# Recognizing a Charged Helix and Loop on an ACT Domain-Containing Protein

A protein surface rich in charged side chains is well solvated, and a binder must compensate for the water it displaces. This site on an ACT domain-containing protein from Pseudomonadota posed that problem to a nanobody: a helix presented an arginine and an isoleucine, and the adjoining loop carried two glutamates.

Target sequence: MTIGETDLATLLRTLDPVLDGNEWVFVRVGDSEVPKYMPYALASFREPEGMTLVMPRIKATEIEHSSAPMARITLRVHSSLEAVGLTAAVSRVLANDGISANMIAAYYHDHVFVPQALADRAMNCLRGLSRAGNSFDPRAC

Starting nanobody: DVQLQESGGGLVQAGGSLRLSCAASGSIFSAVAVGWWRQAPGKEREFVARILRSGEISLADSVKGRFTISIDSAENTLALQMNRLKPEDTAVYYCFADFNGRYWGQGTQVTVSS

Predicted complex (target, then binder):
């Protein structure tokens, strides 16, 4: 059974990007530090080099290995995990405007992380993408 | 880019004191956090102390009660007062500031002899 929308044109028309109010960072913590920081983590991913955590910037001030601050944009559309093309379309429009994007595809929604300083530009790109849904052009931004 | 420059390091006997200072090219008040880290030979860099923009201070357990972190707003400098120094405090001390990314100083050597 497919949970969520699978049609790309519909996904783009109903994309509904929403900017989160927090600043976020991707950090790397060692195994001994995981219990301290995991309660703050939005997401985690274990790698051979350590645990990656996505967490509020303000909670990561004692962690050495941290990305620059990022904004989180949630795509409110309820996308299916089987959908094709949404990630590509979103990533393309942001890349065409020179915006680095990191995406986490959660069970119900995709979340896009962009440099905090570029958050408003990223939102404009995604709103433009949504308005062009039926005849989208990844370079419309 | 923000530039950070530490000063005040040196050689001191155990039980002694040193005061480190860090000058910043940008306003330290616009940073989310400013602070100090240190790295001893052959060890990973470790957190020492920081001040958040809110004024909230945190120190590593190993230095609580001995070290004090402060900001001099008139001089736009960050300071670390280190009292009752131990040989285990021997390290290169790095100033850091978190603006739109993290910036690190070049480091200043602190050596505590027994």
């Amino acid at each position: 059974m497919t949970i969520g929308e699978t049609d790309l044109a519909t996904l783009l028309r109903t994309l509904d990007p929403v900017l989160d109010g927090n600043e976020w960072v991707f950090v790397r913590v060692g195994d001994s530090e995981v219990p301290k920081y995991m309660p703050y983590a939005l997401a985690s991913f274990r790698e051979p080099e350590g645990m990656t955590l996505v967490m509020p910037r303000i909670k990561a001030t004692e962690i050495e290995h941290s990305s620059a601050p990022m904004a989180r944009i949630t795509l409110r559309v309820h996308s299916s995990l089987e959908a094709v093309g949404l990630t590509a379309a979103v990533s393309r429009v942001l890349a065409n405007d020179g915006i680095s994007a990191n995406m986490i595809a959660a069970y119900y929604h995709d979340h896009v992380f962009v440099p905090q300083a570029l958050a408003d530009r990223a939102m404009n790109c995604l709103r433009g993408l949504s308005r062009a849904g039926n005849s989208f052009d990844p370079r419309a931004c | 880019d923000v530039q950070l420059q530490e000063s005040g390091g040196g050689l001191v006997q155990a039980g002694g004191s040193l005061r480190l200072s860090c000058a910043a090219s940008g306003s330290i008040f616009s940073a989310v956090a400013v602070g100090w880290w240190r790295q001893a030979p052959g060890k990973e860099r470790e957190f020492v102390a920081r001040i958040l923009r809110s004024g909230e201070i945190s120190l590593a357990d190993s230095v609580k009660g001995r070290f004090t972190i402060s900001i001099d707003s008139a001089e736009n400098t960050l300071a670390l007062q280190m009292n009752r120094l131990k040989p285990e405090d021997t390290a290169v001390y790095y100033c850091f500031a978190d603006f739109n990314g993290r910036y690190w100083g070049q480091g200043t050597q602190v050596t505590v002899s027994s």

All structures and binding changes described here were computed, not measured. Numbering runs sequentially along each chain and follows no antibody scheme. Each mutant was compared with the parent sequence, the best design up to that point, and replaced it only if predicted to be better.

## The CDRs against the helix and loop

The first mutant, F99Y/R102S, altered the binder's CDR3. F99 had made a backbone hydrogen bond to target R57, while R102 had hydrogen-bonded to the target backbone at A60, I63 and E64 and rested against S66. The computed call was far worse binding, and the nanobody could no longer be placed reliably. Serine was probably too short to replace arginine's spread of hydrogen bonds, although the two mutations were not separated.

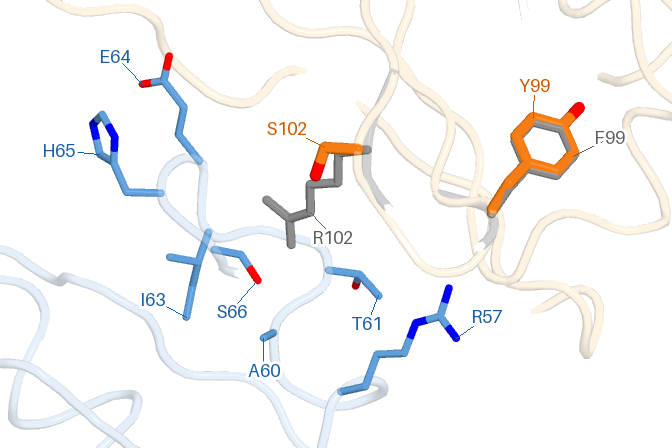
F99Y/R102S is overlaid on the parent pose near target R57, A60, I63, E64 and S66, with old side chains in gray, new ones in orange and target residues in blue. Dashes in these pictures mark polar contacts in a single prediction; the text counts only contacts that most of the models share.

V32D put a carboxylate in CDR1, where valine had lain against target R57. The mutant's predicted affinity decreased sharply, and no dependable binding geometry emerged. An acid beside arginine can look attractive, but the loss of nonpolar contact and the cost of desolvating aspartate may have outweighed any attraction.

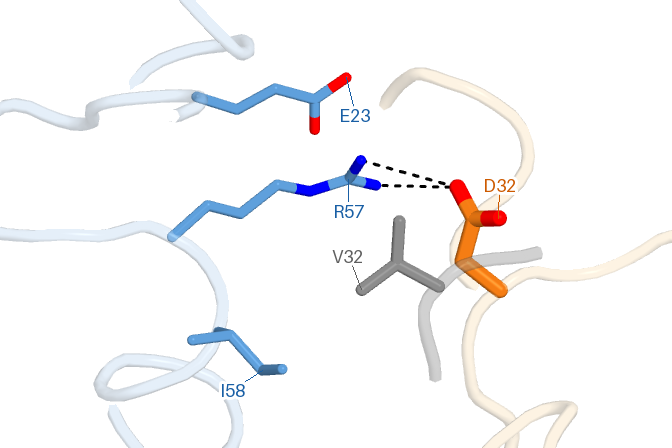
Binder mutation V32D is shown with target E23, R57 and I58.

S58P/G101Q replaced a CDR2 serine that had hydrogen-bonded to target E62 and a CDR3 glycine that had grazed target P69. The modelled verdict was a severely impaired binder with no well-defined complex. Loss of the hydroxyl, the rigidity of proline or the bulk of glutamine could each have contributed.

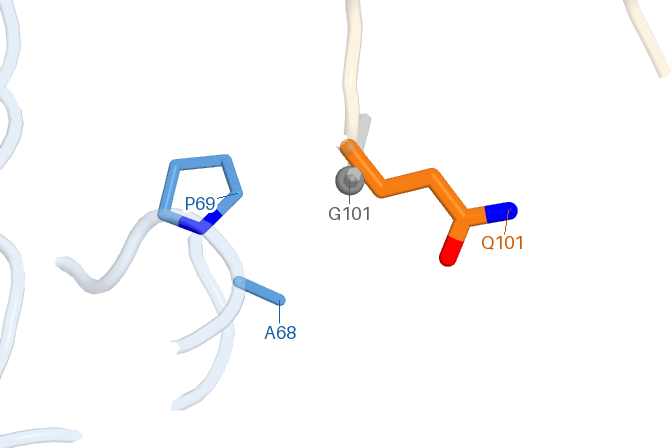
Binder mutation G101Q is shown with target A68 and P69.

## The charged side chains of CDR3

D98Y exchanged the binder aspartate that had held target R57 through a salt bridge and a backbone hydrogen bond. The expected effect was much weaker binding, with the nanobody's placement left uncertain. Tyrosine offered no negative charge to complement the arginine, and its ring may also have been hard to accommodate.

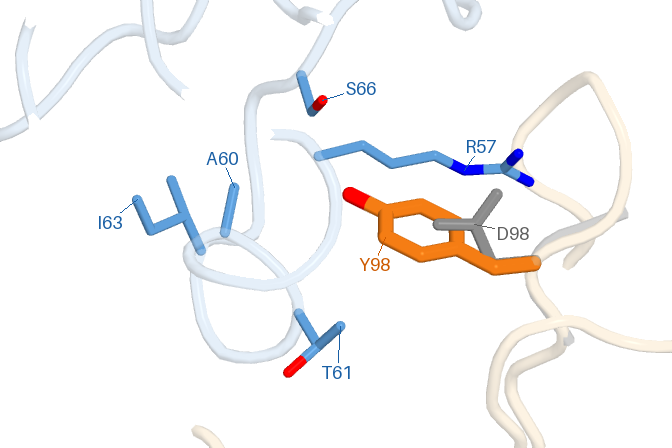
D98Y is overlaid on the parent pose near target R57, A60, T61, I63 and S66.

L52V/R102P shortened the CDR2 leucine that had touched target I58 and T61, and replaced the arginine that had bonded to the target loop's backbone. In the modelled complex, this was a strongly affinity-reducing change, and no trustworthy contacts could be assigned. Proline's inability to donate hydrogen bonds was a plausible cause, though valine's shorter reach could also have mattered.

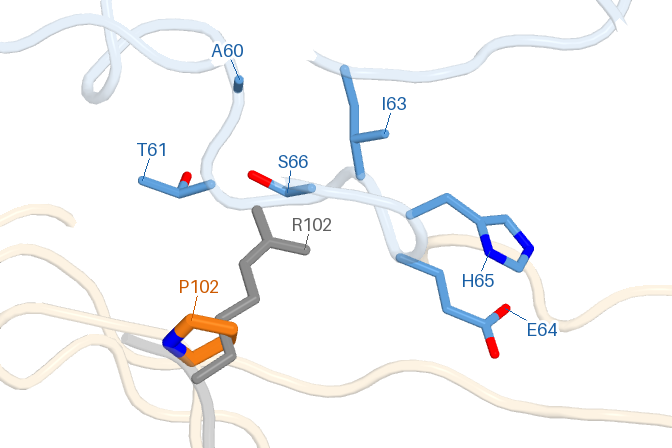
Binder mutation R102P is shown with target A60, T61 and I63 through S66.

D98L substituted leucine for the aspartate paired with target R57. The prediction came out far worse, with no settled arrangement of the two proteins. Because leucine roughly resembles aspartate in shape, this pointed to the missing carboxylate, more than bulk, as the fault shared with D98Y.

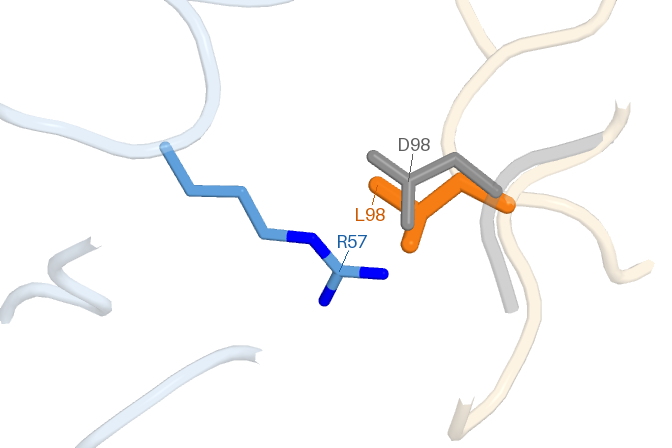
D98L is overlaid on the parent pose beside target R57.

D98P/F99L changed both binder residues that had made backbone hydrogen bonds to target R57, including its salt-bridge partner. Computed affinity fell steeply, and the binding mode was unresolved. Proline removed the charge and may have distorted CDR3, but this mutant alone could not apportion the loss. The starting nanobody remained the parent sequence.

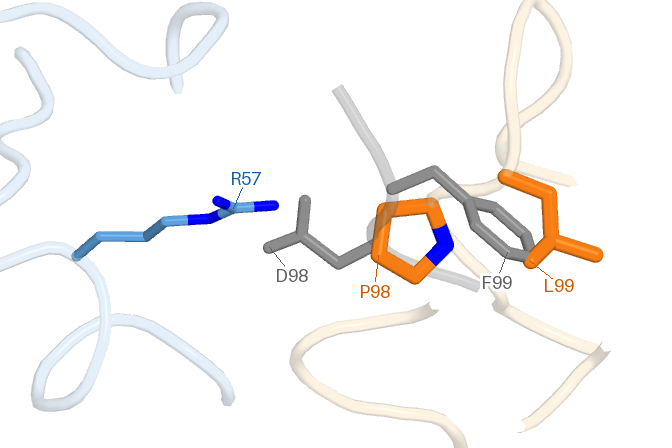
D98P/F99L is overlaid on the parent pose beside target R57.

## CDR2 and the margins of the interface

S58F placed an aromatic ring where the binder's serine had hydrogen-bonded to target E62. The predicted verdict was an impaired binder, though less severely so than with S58P/G101Q. Its position on the target was again unreliable. A small hydroxyl donor presumably suited the glutamate better than a large nonpolar group did.

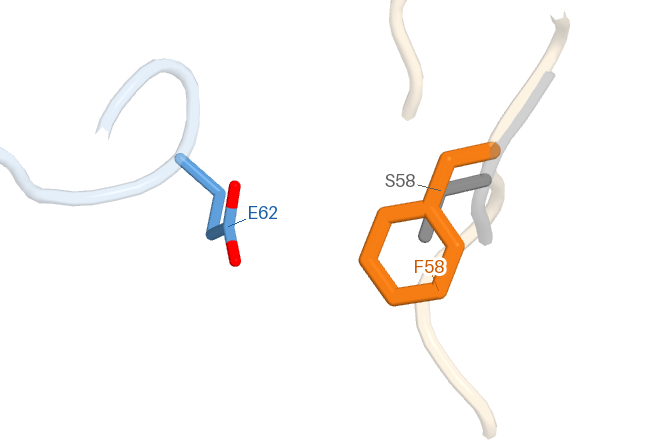
Binder mutation S58F is shown with target E62.

R53K/F99L combined a change at a CDR2 arginine that had no persistent target contact with one at the CDR3 phenylalanine bonded to target R57. Binding was expected to become stronger, and this mutant became the parent sequence. K53 likewise made no lasting contact, while L99 kept the backbone hydrogen bond, which evidently needed no aromatic ring. These contacts did not explain the gain, but the tolerance of L99 suggested that proline had been the liability in D98P/F99L.

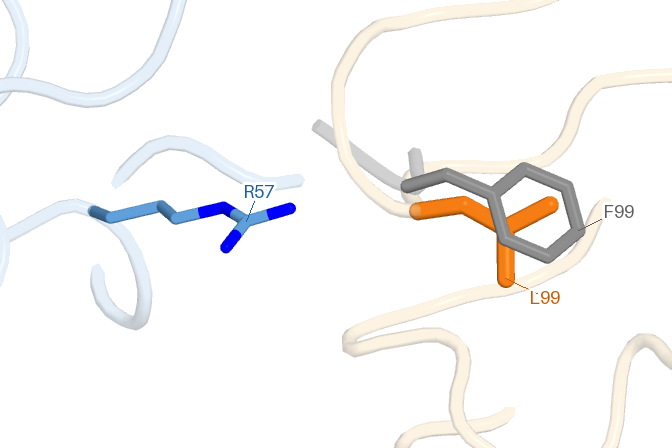
Binder mutation F99L is shown with target R57.

F29V/F96L replaced two more binder phenylalanines. F29 in CDR1 had not engaged the target consistently, and F96 in CDR3 had only brushed target T61. The pair was modelled as an affinity-enhancing change and was carried forward. Neither V29 nor L96 made a stable target contact, so the interface offered no clear reason, and neither mutation could be credited alone.

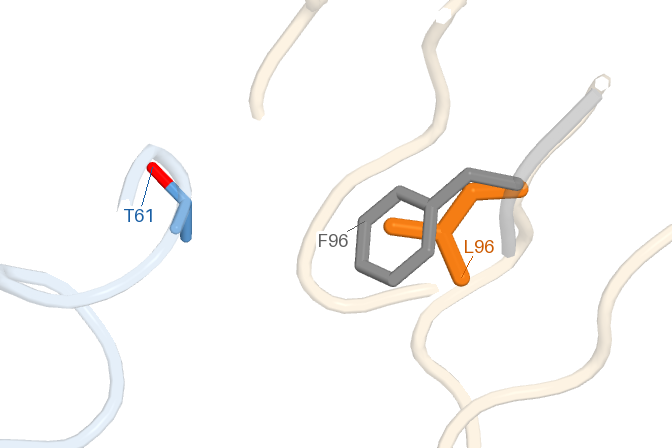
Binder mutation F96L is shown with target T61.

## CDR1 and its neighbours at the helix

A33P replaced the CDR1 alanine that had sat against target T61. The computed call was far worse than the parent sequence, and no convincing complex formed. Proline restricts the backbone and removes its amide hydrogen, either of which could have disturbed this part of the nanobody.

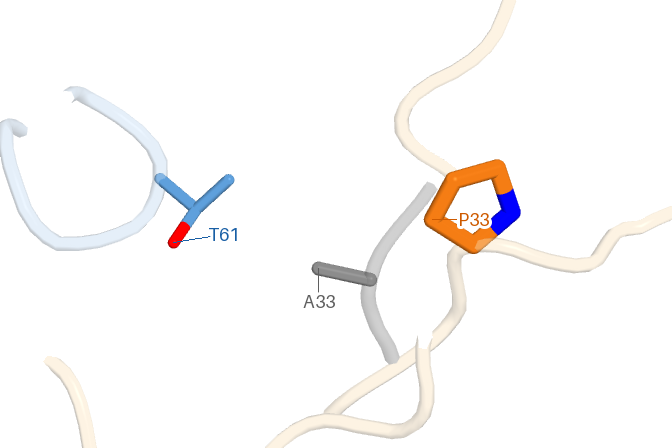
Binder mutation A33P is shown with target T61.

V32F enlarged the binder valine that had leaned on target R57. The mutant's predicted affinity increased, making it the new parent sequence. F32 contacted both R57 and I58 of the target helix. Elsewhere, binder A33 and L52 lost touch with target T61, and binder R50 lost its salt bridge to target E62. The ring's broader coverage of the helix apparently outweighed those losses.

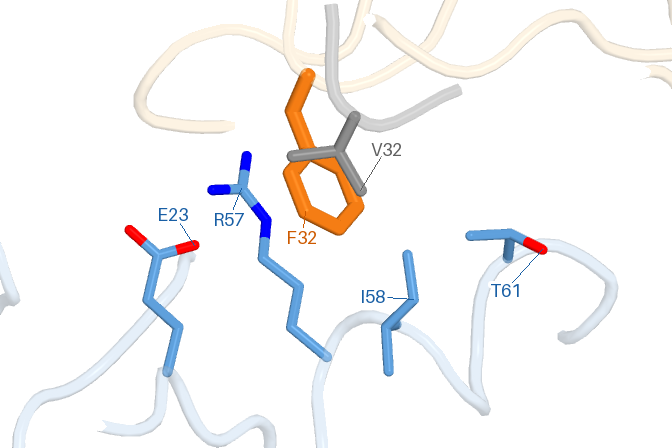
Binder mutation V32F is shown with target E23, R57, I58 and T61.

F32W extended the ring that now covered target R57 and I58. The modelled verdict was a roughly equivalent binder, so phenylalanine was retained. W32 kept both contacts and also reached target T61, suggesting that a single ring had already captured most of the available benefit.

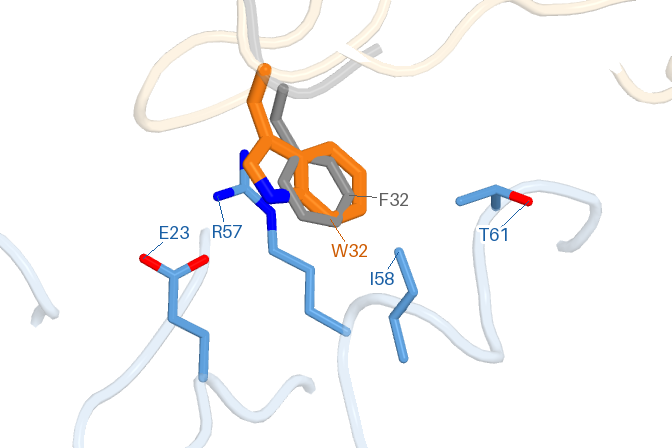
Binder mutation F32W is shown with target E23, R57, I58 and T61.

F32D/R50K exchanged that same helix-facing phenylalanine for aspartate and put lysine in place of the CDR2 arginine that had hydrogen-bonded to target T61. The expected effect was much weaker binding, and the contacts could not be established. The result echoed V32D, implicating a carboxylate where a nonpolar surface was preferred, although R50K may have added to the loss.

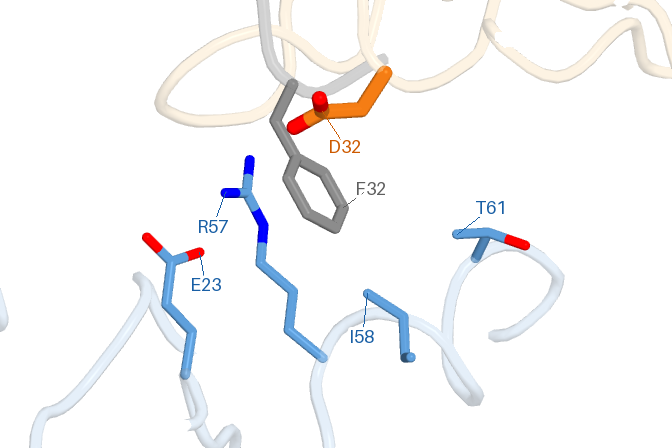
Binder mutation F32D is shown with target E23, R57, I58 and T61.

L52I/G101F altered the binder leucine touching target I58 and the glycine that had skimmed target R57, A68 and P69. The change was predicted to be about affinity-neutral and was not kept. I52 preserved the I58 contact, F101 settled against target A68, and binder R50 gained packing with target T61. Added contact thus brought no evident benefit, though opposing effects of the two mutations could not be excluded.

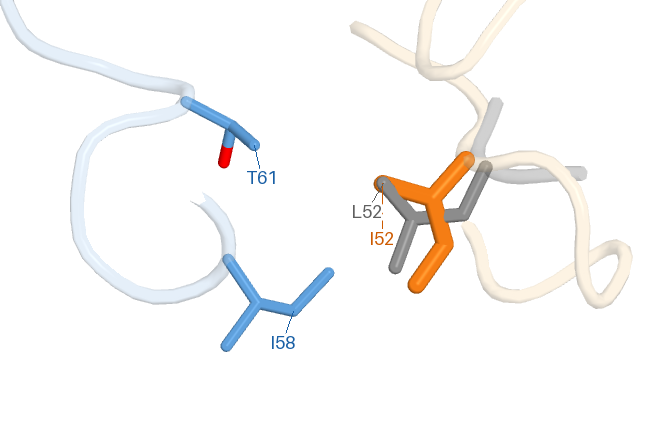
Binder mutation L52I is shown with target I58 and T61.

## The assembled interface

The best design carried F29V/V32F/R53K/F96L/F99L. It was predicted to bind far better than the starting nanobody, with moderate confidence in the modelled interface.

Final nanobody: DVQLQESGGGLVQAGGSLRLSCAASGSIVSAFAVGWWRQAPGKEREFVARILKSGEISLADSVKGRFTISIDSAENTLALQMNRLKPEDTAVYYCLADLNGRYWGQGTQVTVSS

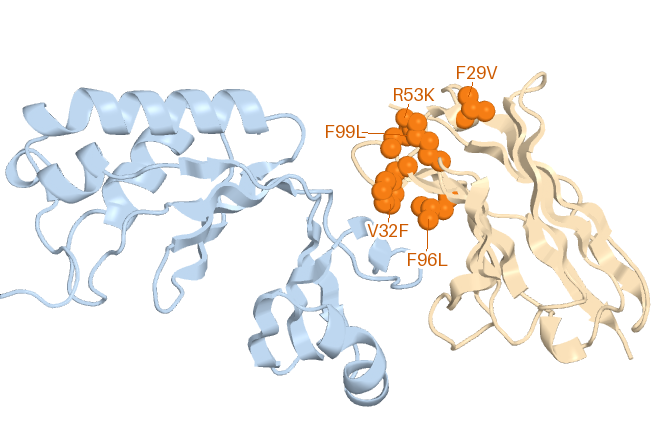
The final complex is shown with the target in pale blue, the binder in pale orange and the side chains that differ from the start as orange spheres.

At the helix, the predictions favored an aromatic ring at binder position 32 to cover target R57 and I58, and a carboxylate at position 98 to pair with R57. Leucine sufficed at position 99, which bonded through the backbone, and leucine or isoleucine at position 52 reached I58.

Along the target loop, the favored design kept its hydrogen-bond donors: binder R50 for T61, S58 for E62, and R102 for the backbone, although the two arginines were never mutated alone. Framework W37 and F47 lay against this loop and framework R45 paired with target E64, while binder E44 brought a like charge close to E64. None of these framework positions was varied.

The predictions disfavored aspartate at binder position 32, proline at 33, phenylalanine at 58 and the uncharged replacements tried at 98. Overall, they favored a binder that widened its nonpolar contact with the helix while keeping a charged partner for the target's arginine and hydrogen-bond donors for its loop.